The target was dihydroneopterin aldolase from Rhodospirillales, with the sequence: MTSEKSAISGSQLTEQKLIVRDLTLSCNIGLTEEERLRPQRLKVNLELTLTPLPVLNDEIDETINYGILVKKVRNVCLQTKVKLLETLANDISETCFFDERIKAVHMRIEKLDRYPDVAGVGIEITRHRS

The starting design was a helical minibinder of 90 residues: GLEELLDRVDELPEEYRRVLYSAVEGVRAARKFGKDPEQQREVLFEYAEDDIDDEEYRERAEELAEELFEALLEDMDEVVERVRERERQQ

Here is the predicted structure of the unmutated complex.
């Protein structure tokens, strides 16, 4: 180890995630037309794996704007009429890759109202930028 | 009253009506998370401002959002119940 700046370096940022927890949305989704005519509550959890982003100047452009992310996810859910959660998850994943620093999206989507004795039923997926 | 307010919301095009009714669920979630009334209001108006692009309907929706928020402050459970019932009947 040289005595230069790297020899006395402290911790290194090696992993960074942006998290959206328990976003609750109304969405027209379901296998039948009847189901799709009634909005259903979905709970969405997102973890975005980022290229590590040093913040040196306390400026918004040094990080991912999570407000933009939330707005994009809301918009997908408001406009969708898909049948399957898997399809919705793919659509949400595509919108989550709006910044090149986002390397992967891990998400869980749960229907909250499908069965009265089940707190939530859904899918969990991970997608990586190709 | 609430029913007259919801009747006016139902006069909006389906897509804009869904925006406002979805925002009601967002406000309920915000309150469940312990957010204060200003934060709850912010959720409602973010939906209306961001997802209604026709200027004529956006102004009407924002006025209805103010009335919806006042109703939500008065009796959240009643508003949520009535909105969900109306969505079932559509």
């Amino acid at each position: 180890m040289t005595s230069e700046k790297s020899a006395i370096s402290g911790s290194q940022l090696t992993e960074q995630k942006l998290i959206v927890r328990d976003l609750t949305l109304s969405c027209n989704i379901g296998l039948t037309e009847e189901e799709r005519l009634r909005p259903q509550r979905l709970k969405v959890n997102l973890e975005l794996t980022l290229t590590p982003l040093p913040v040196l100047n306390d400026e918004i452009d040094e990080t991912i704007n999570y407000g933009i992310l939330v707005k994009k996810v809301r918009n997908v859910c408001l406009q969708t009429k898909v049948k399957l959660l898997e399809t919705l998850a793919n659509d949400i994943s595509e919108t989550c890759f709006f910044d090149e620093r986002i390397k992967a999206v891990h998400m869980r989507i749960e229907k909250l109202d499908r069965y009265p004795d089940v707190a939530g039923v859904g899918i969990e997926i991970t997608r990586h930028r190709s | 009253g609430l029913e007259e307010l919801l009747d006016r919301v139902d006069e909006l095009p389906e897509e804009y009506r869904r925006v406002l009714y979805s925002a009601v669920e967002g406000v309920r979630a915000a309150r469940k998370f312990g957010k204060d009334p200003e934060q709850q209001r912010e959720v409602l108006f973010e939906y209306a401002e961001d997802d209604i692009d026709d200027e004529e309907y956006r102004e009407r929706a924002e006025e209805l959002a103010e009335e919806l928020f006042e109703a939500l402050l008065e009796d959240m459970d009643e508003v949520v119940e009535r909105v969900r019932e109306r969505e079932r009947q559509q």

The site on the target comprised strand residues T24 to C27 and R41, loop residues D22, N28, R38 and P39, and helical residues L37, K71, R74, N75, C77 and L78. The binder faced it with helices 2, 3 and 5. All structures and binding changes described here were computed, and none was observed experimentally. Every mutation was made in the binder, on the best design so far, called the template.

## Variant 1: A29->L

A29, in helix 2, packed against target T24. Here A29->L lowered predicted binding. The variant could not be placed reliably on the target, but a plausible explanation is that leucine was too bulky for a space that suited a methyl group.

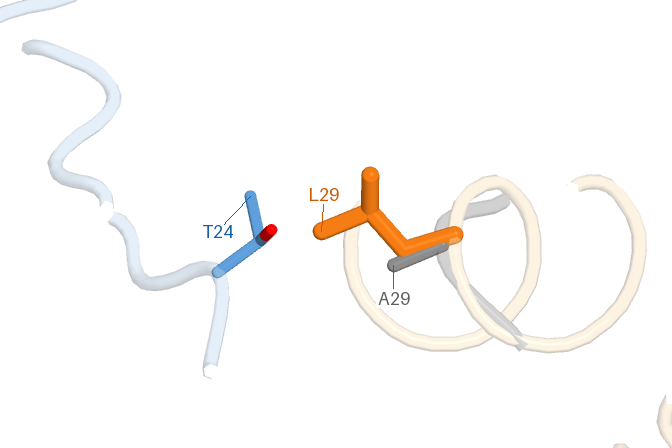
A29->L near target T24, overlaid on the template's pose, with the old side chain gray, the new one orange and target residues blue. Dashes in these pictures mark polar contacts in a single prediction; the description keeps to bonds found in a majority of the models.

## Variant 2: E25->K

E25, in helix 2, lay against target R41. The E25->K variant was a worse predicted binder than the template, and its position was uncertain. Reversing the charge probably turned attraction to the arginine into repulsion.

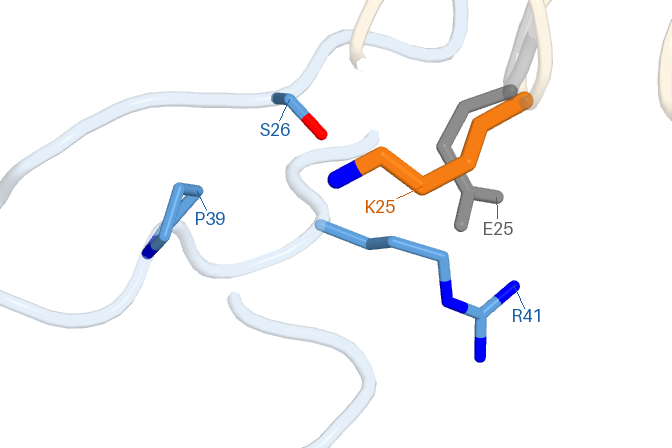
E25->K overlaid on the template's pose, near target S26, P39 and R41.

## Variant 3: R18->Q/A29->L/Y47->R

R18 hydrogen-bonded to the backbone of target L78, A29 touched target T24, and Y47, in helix 3, packed on target R74 and L78. This variant was predicted to bind less strongly than the template, and no dependable complex emerged. A29->L had been unfavorable alone, so the other two mutations could not be judged.

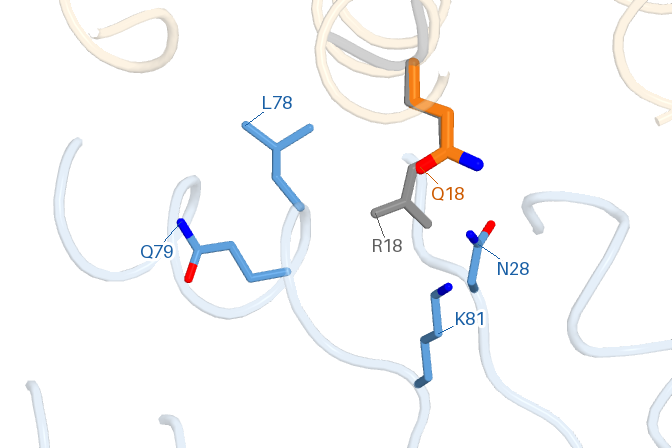
R18->Q overlaid on the template's pose, near target N28, L78, Q79 and K81.

## Variant 4: S22->L/E46->N/R88->L

S22 grazed target S26 and L78, E46 formed a salt bridge with target R74, and R88 rested against the similarly charged target R38. The model suggested that these mutations left affinity lower than before. The binder's placement was unclear, but losing the acidic partner of R74 may have contributed.

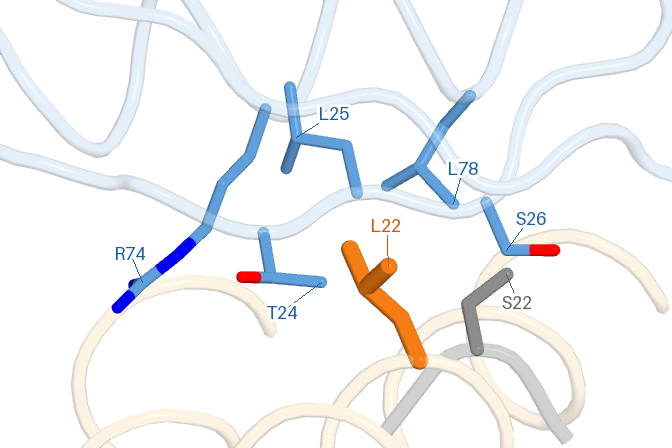
S22->L with target T24, L25, S26, R74 and L78.

## Variant 5: E3->D

E3, in helix 1, had no persistent contact with the target. Here E3->D kept predicted binding about steady. The aspartate also made no lasting contact and retained the charge, which probably explains the indifference. The starting design remained the template.

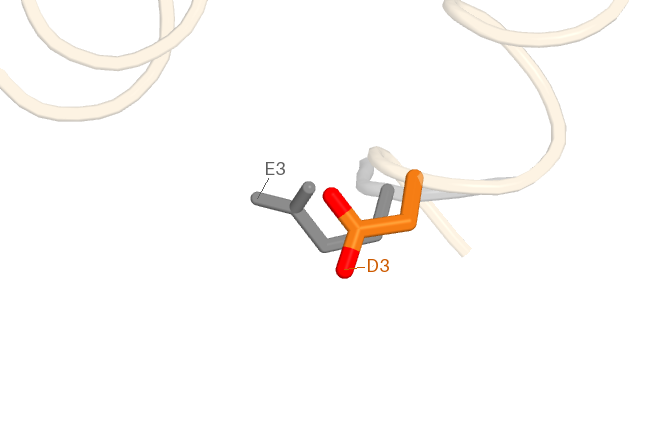
E3->D, with no target residue near enough to show.

## Variant 6: E3->D/D36->T/D51->F

Neither E3 nor the loop residue D36 held a contact, whereas D51, in helix 3, hydrogen-bonded to target N75 and packed on target L78. This variant was a better predicted binder and became the template.

None of the new side chains engaged the target consistently. Instead, binder E49 gained a salt bridge to target K71, while binder D50 stopped packing against that lysine. The neutral result for E3->D alone pointed toward the other two mutations, but did not separate them.

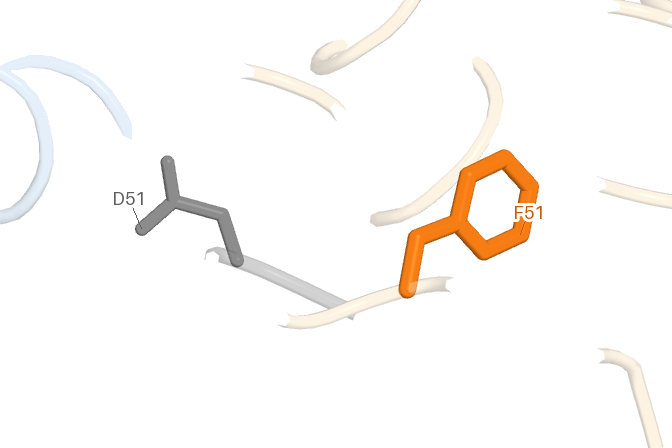
D51->F, with the old binder overlaid on the new pose and no target residue near enough to show.

## Variant 7: V19->Y/F33->Y/E46->K

V19 and F33, in helix 2, only brushed target L78 and D22, respectively, while E46 paired with target R74. The variant was expected to bind less strongly than the template. Its pose was unresolved, though a lysine facing R74 would be a likely source of repulsion.

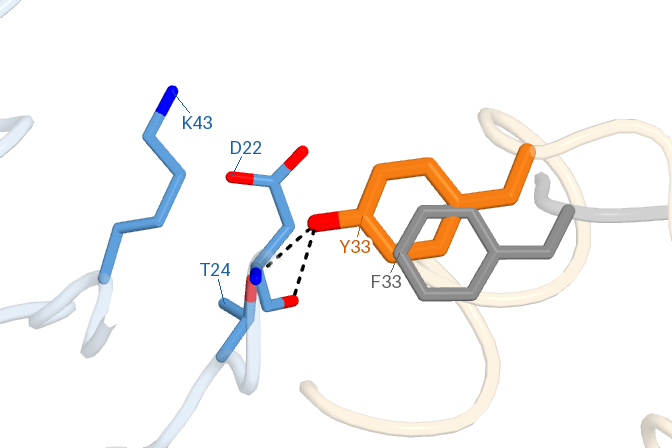
F33->Y with target D22, T24 and K43.

## Variant 8: S22->D

Binder S22, in helix 2, lightly touched target S26 and L78. The model suggested that S22->D left affinity far lower than before, and it gave no trustworthy pose. A carboxylate beside the leucine may have been shielded from water without a compensating partner.

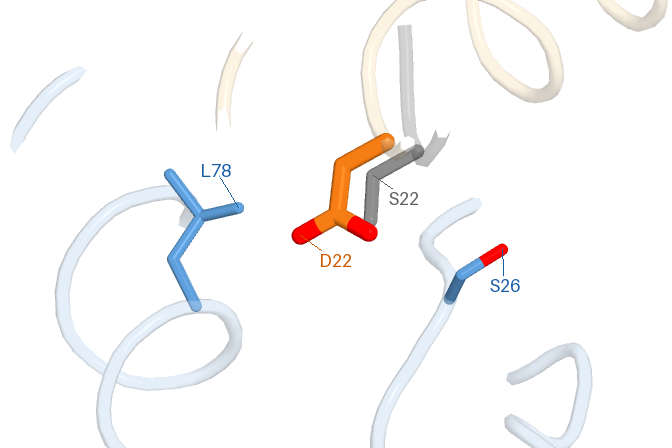
S22->D with target S26 and L78.

## Variant 9: F33->N/Y47->E/E49->D

F33 made marginal contact with target D22, Y47 packed on target R74 and L78, and E49 formed a salt bridge to target K71. Here the three mutations sharply lowered predicted binding, leaving the complex ill defined. Losing the tyrosine ring and shortening the acid that reached K71 were both possible causes.

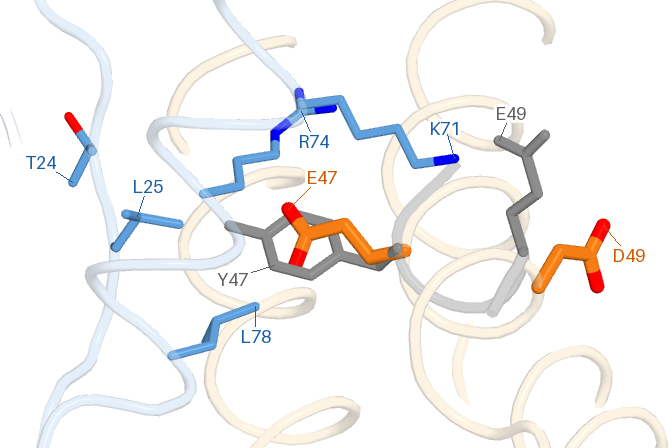
Y47->E and E49->D with target T24, L25, K71, R74 and L78.

## Variant 10: R18->F/Y47->V/D50->Q

In this template R18 leaned on target L78, Y47 covered target R74 and L78, and D50 formed a salt bridge with target K71. The variant was a much worse predicted binder, with no reliable placement. Valine offered less packing surface and glutamine no charge, but neither effect was isolated from that of R18->F.

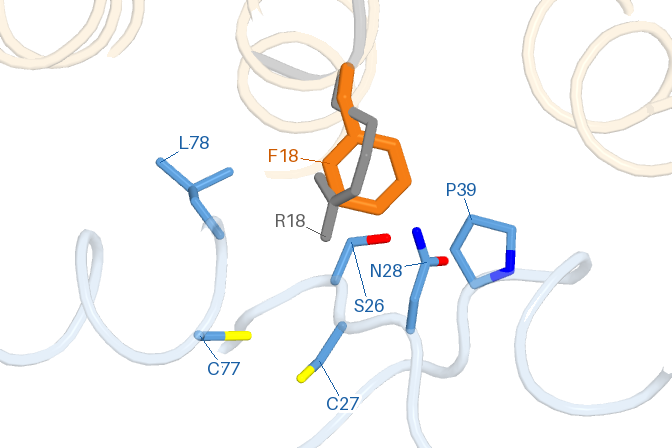
R18->F overlaid on the template's pose, near target S26, C27, N28, P39, C77 and L78.

## Variant 11: F33->Q

F33 sat in helix 2, just touching target D22. The F33->Q variant was predicted to bind far more strongly and became the template.

Q33 itself still only skimmed D22, and the main changes appeared in helix 3. Binder F51 now packed on target K71 and R74, and binder D50 packed on K71, while the salt bridges from binder E49 and D50 to that lysine disappeared. A flexible polar side chain beside the target aspartate may have let the binder settle differently, although the local contact did not explain so large a gain.

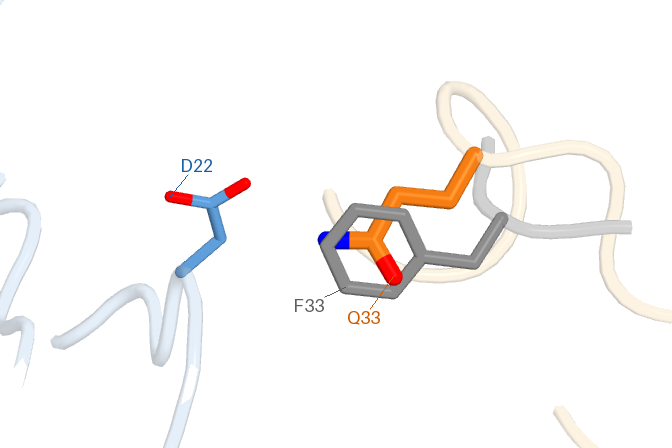
F33->Q with target D22.

## Variant 12: R18->V/A29->K/E87->K

R18 now hydrogen-bonded to the backbone of target S26 and touched target P39. A29 packed on target T24, and E87, in helix 5, on P39. The model suggested that the mutations left affinity much lower, with the pose in doubt. Valine could not supply the side-chain hydrogen bond, and two added lysines probably suited this basic surface poorly.

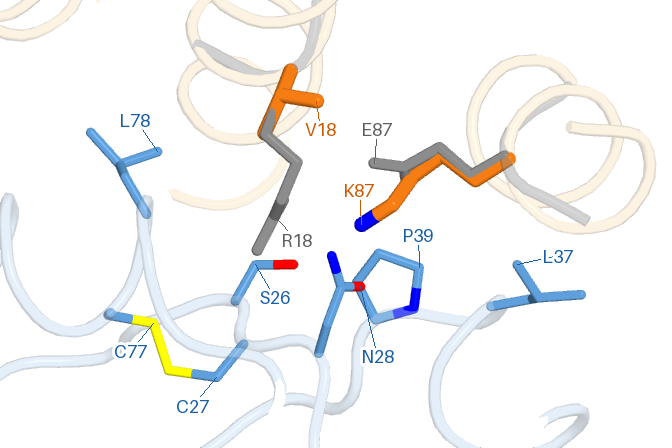
R18->V and E87->K overlaid on the template's pose, near target residues including S26, L37, P39 and L78.

## Variant 13: R28->Q/V43->W/F51->H

Binder R28 lay near the like charge of target R41, V43 grazed target R74, and F51 packed on target K71, R74, N75 and L78. Here the mutations greatly lowered predicted binding, and no clear arrangement was found. Any relief of repulsion at position 28 may have been outweighed by a bulky tryptophan or a smaller, more polar ring at 51.

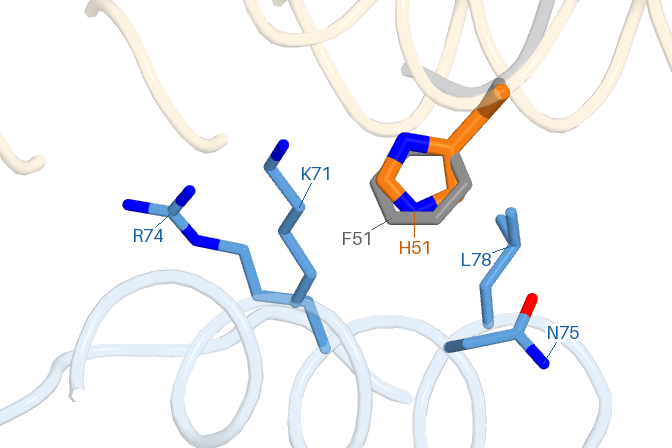
F51->H with target K71, R74, N75 and L78.

## Variant 14: R18->M/V19->Y/D50->E

R18 contacted the target's S26 backbone and P39, while V19 packed on target L78 and D50 on target K71. The variant was a far worse predicted binder than the template and lacked a convincing pose. Methionine could not replace the arginine's hydrogen bond, and tyrosine may have crowded L78.

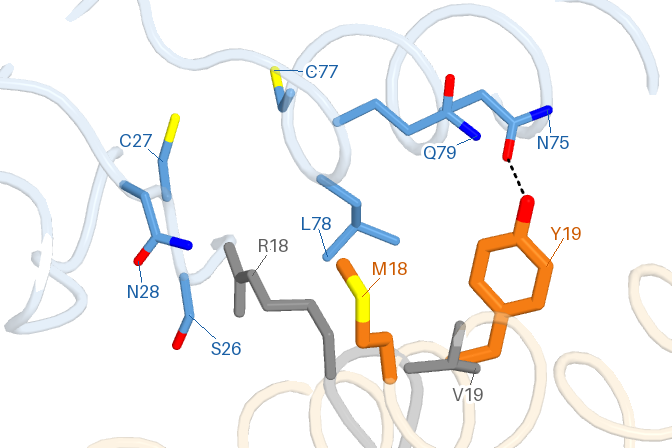
R18->M and V19->Y with target residues including S26, N75, C77 and L78.

## Variant 15: F51->Q

F51 lay across K71, R74, N75 and L78 of the target helix. The F51->Q variant was predicted to bind less strongly than the template. Glutamine hydrogen-bonded to the K71 backbone and to N75, and packed on N75 and L78, but no longer packed on K71 or R74. The new hydrogen bonds apparently did not repay the loss of a broad ring against those long side chains.

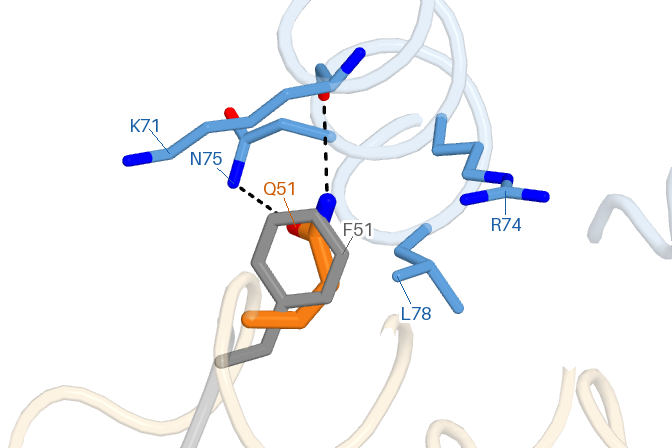
F51->Q with target K71, R74, N75 and L78.

## Variant 16: E14->G/V19->A/E25->R

In helix 2, E14 had no stable contact, V19 packed on target L78, and E25 packed on target S26 and R41. The model suggested that these mutations left affinity far lower, and the binder's position was uncertain. Arginine at 25 may have repelled R41, as lysine seemed to, while alanine offered less surface and glycine could have loosened the helix.

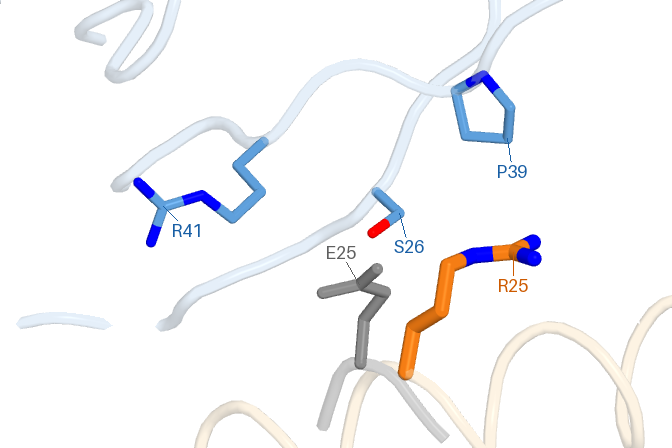
E25->R with target S26, P39 and R41.

## Variant 17: R31->H/K32->E/E62->I

R31 and K32, in helix 2, and E62, in helix 4, all lacked steady target contacts. Here the three mutations raised predicted binding, and the variant became the template.

The new residues also stayed clear of the target, but nearby binder Q33 gained a hydrogen bond to the backbone of target D22. A small adjustment of helix 2, or less positive charge facing a basic site, might have helped. No single mutation could be credited.

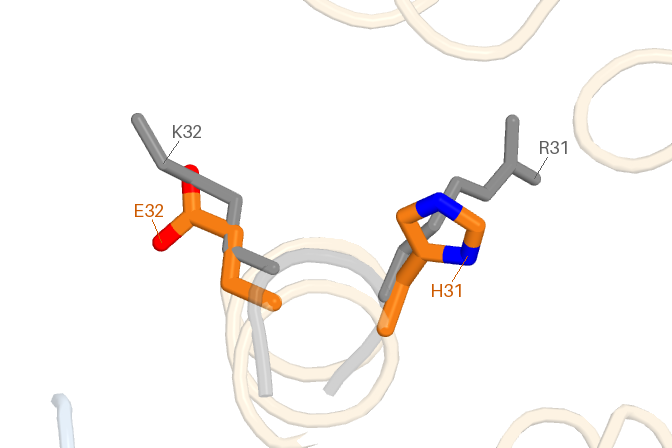
R31->H and K32->E, with no target residue near enough to show.

## Variant 18: F51->L

F51 still packed on target K71, R74, N75 and L78. The F51->L variant was a much worse predicted binder than the template. Leucine reached only N75 and L78, and binder V19 also lost its contact with L78. As with glutamine, packing on K71 and R74 was gone, suggesting that the ring's size and flat shape mattered beyond its hydrophobicity.

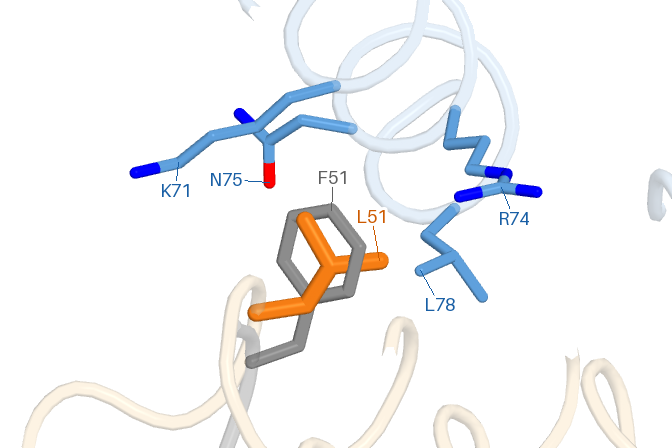
F51->L with target K71, R74, N75 and L78.

## Variant 19: V19->G/R28->L/Y47->F

V19 packed on target L78, R28 no longer held a contact, and Y47 packed on target R74 and L78. The variant was expected to bind far less strongly than the template, and could not be positioned with confidence. Glycine removed a side chain from beside L78 and may have destabilized helix 2, though the lost tyrosine hydroxyl or R28->L could also have mattered.

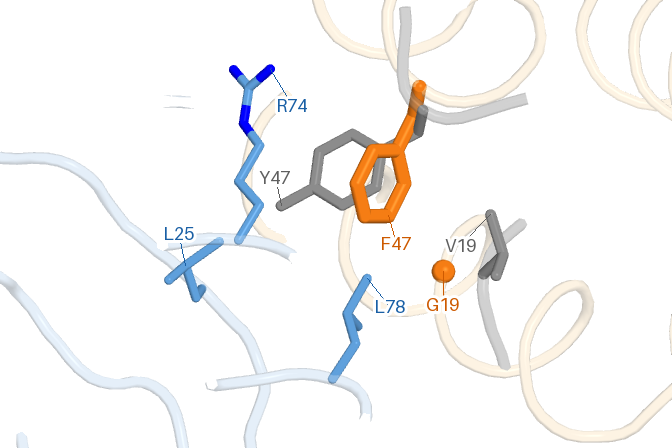
V19->G and Y47->F with target L25, R74 and L78.

## What the target favored

The best design was variant 17, which carried E3->D/R31->H/K32->E/F33->Q/D36->T/D51->F/E62->I. It had a confidently modelled interface and was predicted to bind far better than the starting design.

Its sequence was: GLDELLDRVDELPEEYRRVLYSAVEGVRAAHEQGKTPEQQREVLFEYAEDFIDDEEYRERAIELAEELFEALLEDMDEVVERVRERERQQ

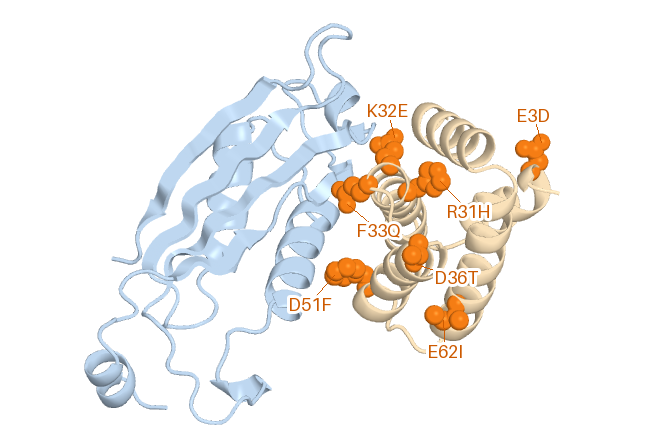
The final complex, with the target pale blue, the binder pale orange and side chains that differ from the start as orange spheres.

Against the target helix, the predictions favored a broad aromatic side chain at binder position 51, where phenylalanine spanned K71, R74, N75 and L78 and outperformed both glutamine and leucine. Around it, binder V19 and Y47 covered target L78, E46 paired with target R74, and D50 packed on target K71. These four were changed only in combinations, so their individual importance was less certain.

Along the target strand and adjoining loop, the predictions favored glutamine over phenylalanine at binder position 33, a small residue at 29 against target T24, and an acid at 25 against target R41. Binder Q33 and R18 hydrogen-bonded to the target backbone at D22 and S26, respectively, and every variant replacing R18 fared worse, though always with other mutations present. In helix 5, E87 and R88 rested on target P39 and R38.

The changes to avoid, according to the predictions, were a positive charge at binder position 25, added bulk at 29, aspartate in place of serine at 22, and a smaller side chain in place of F51.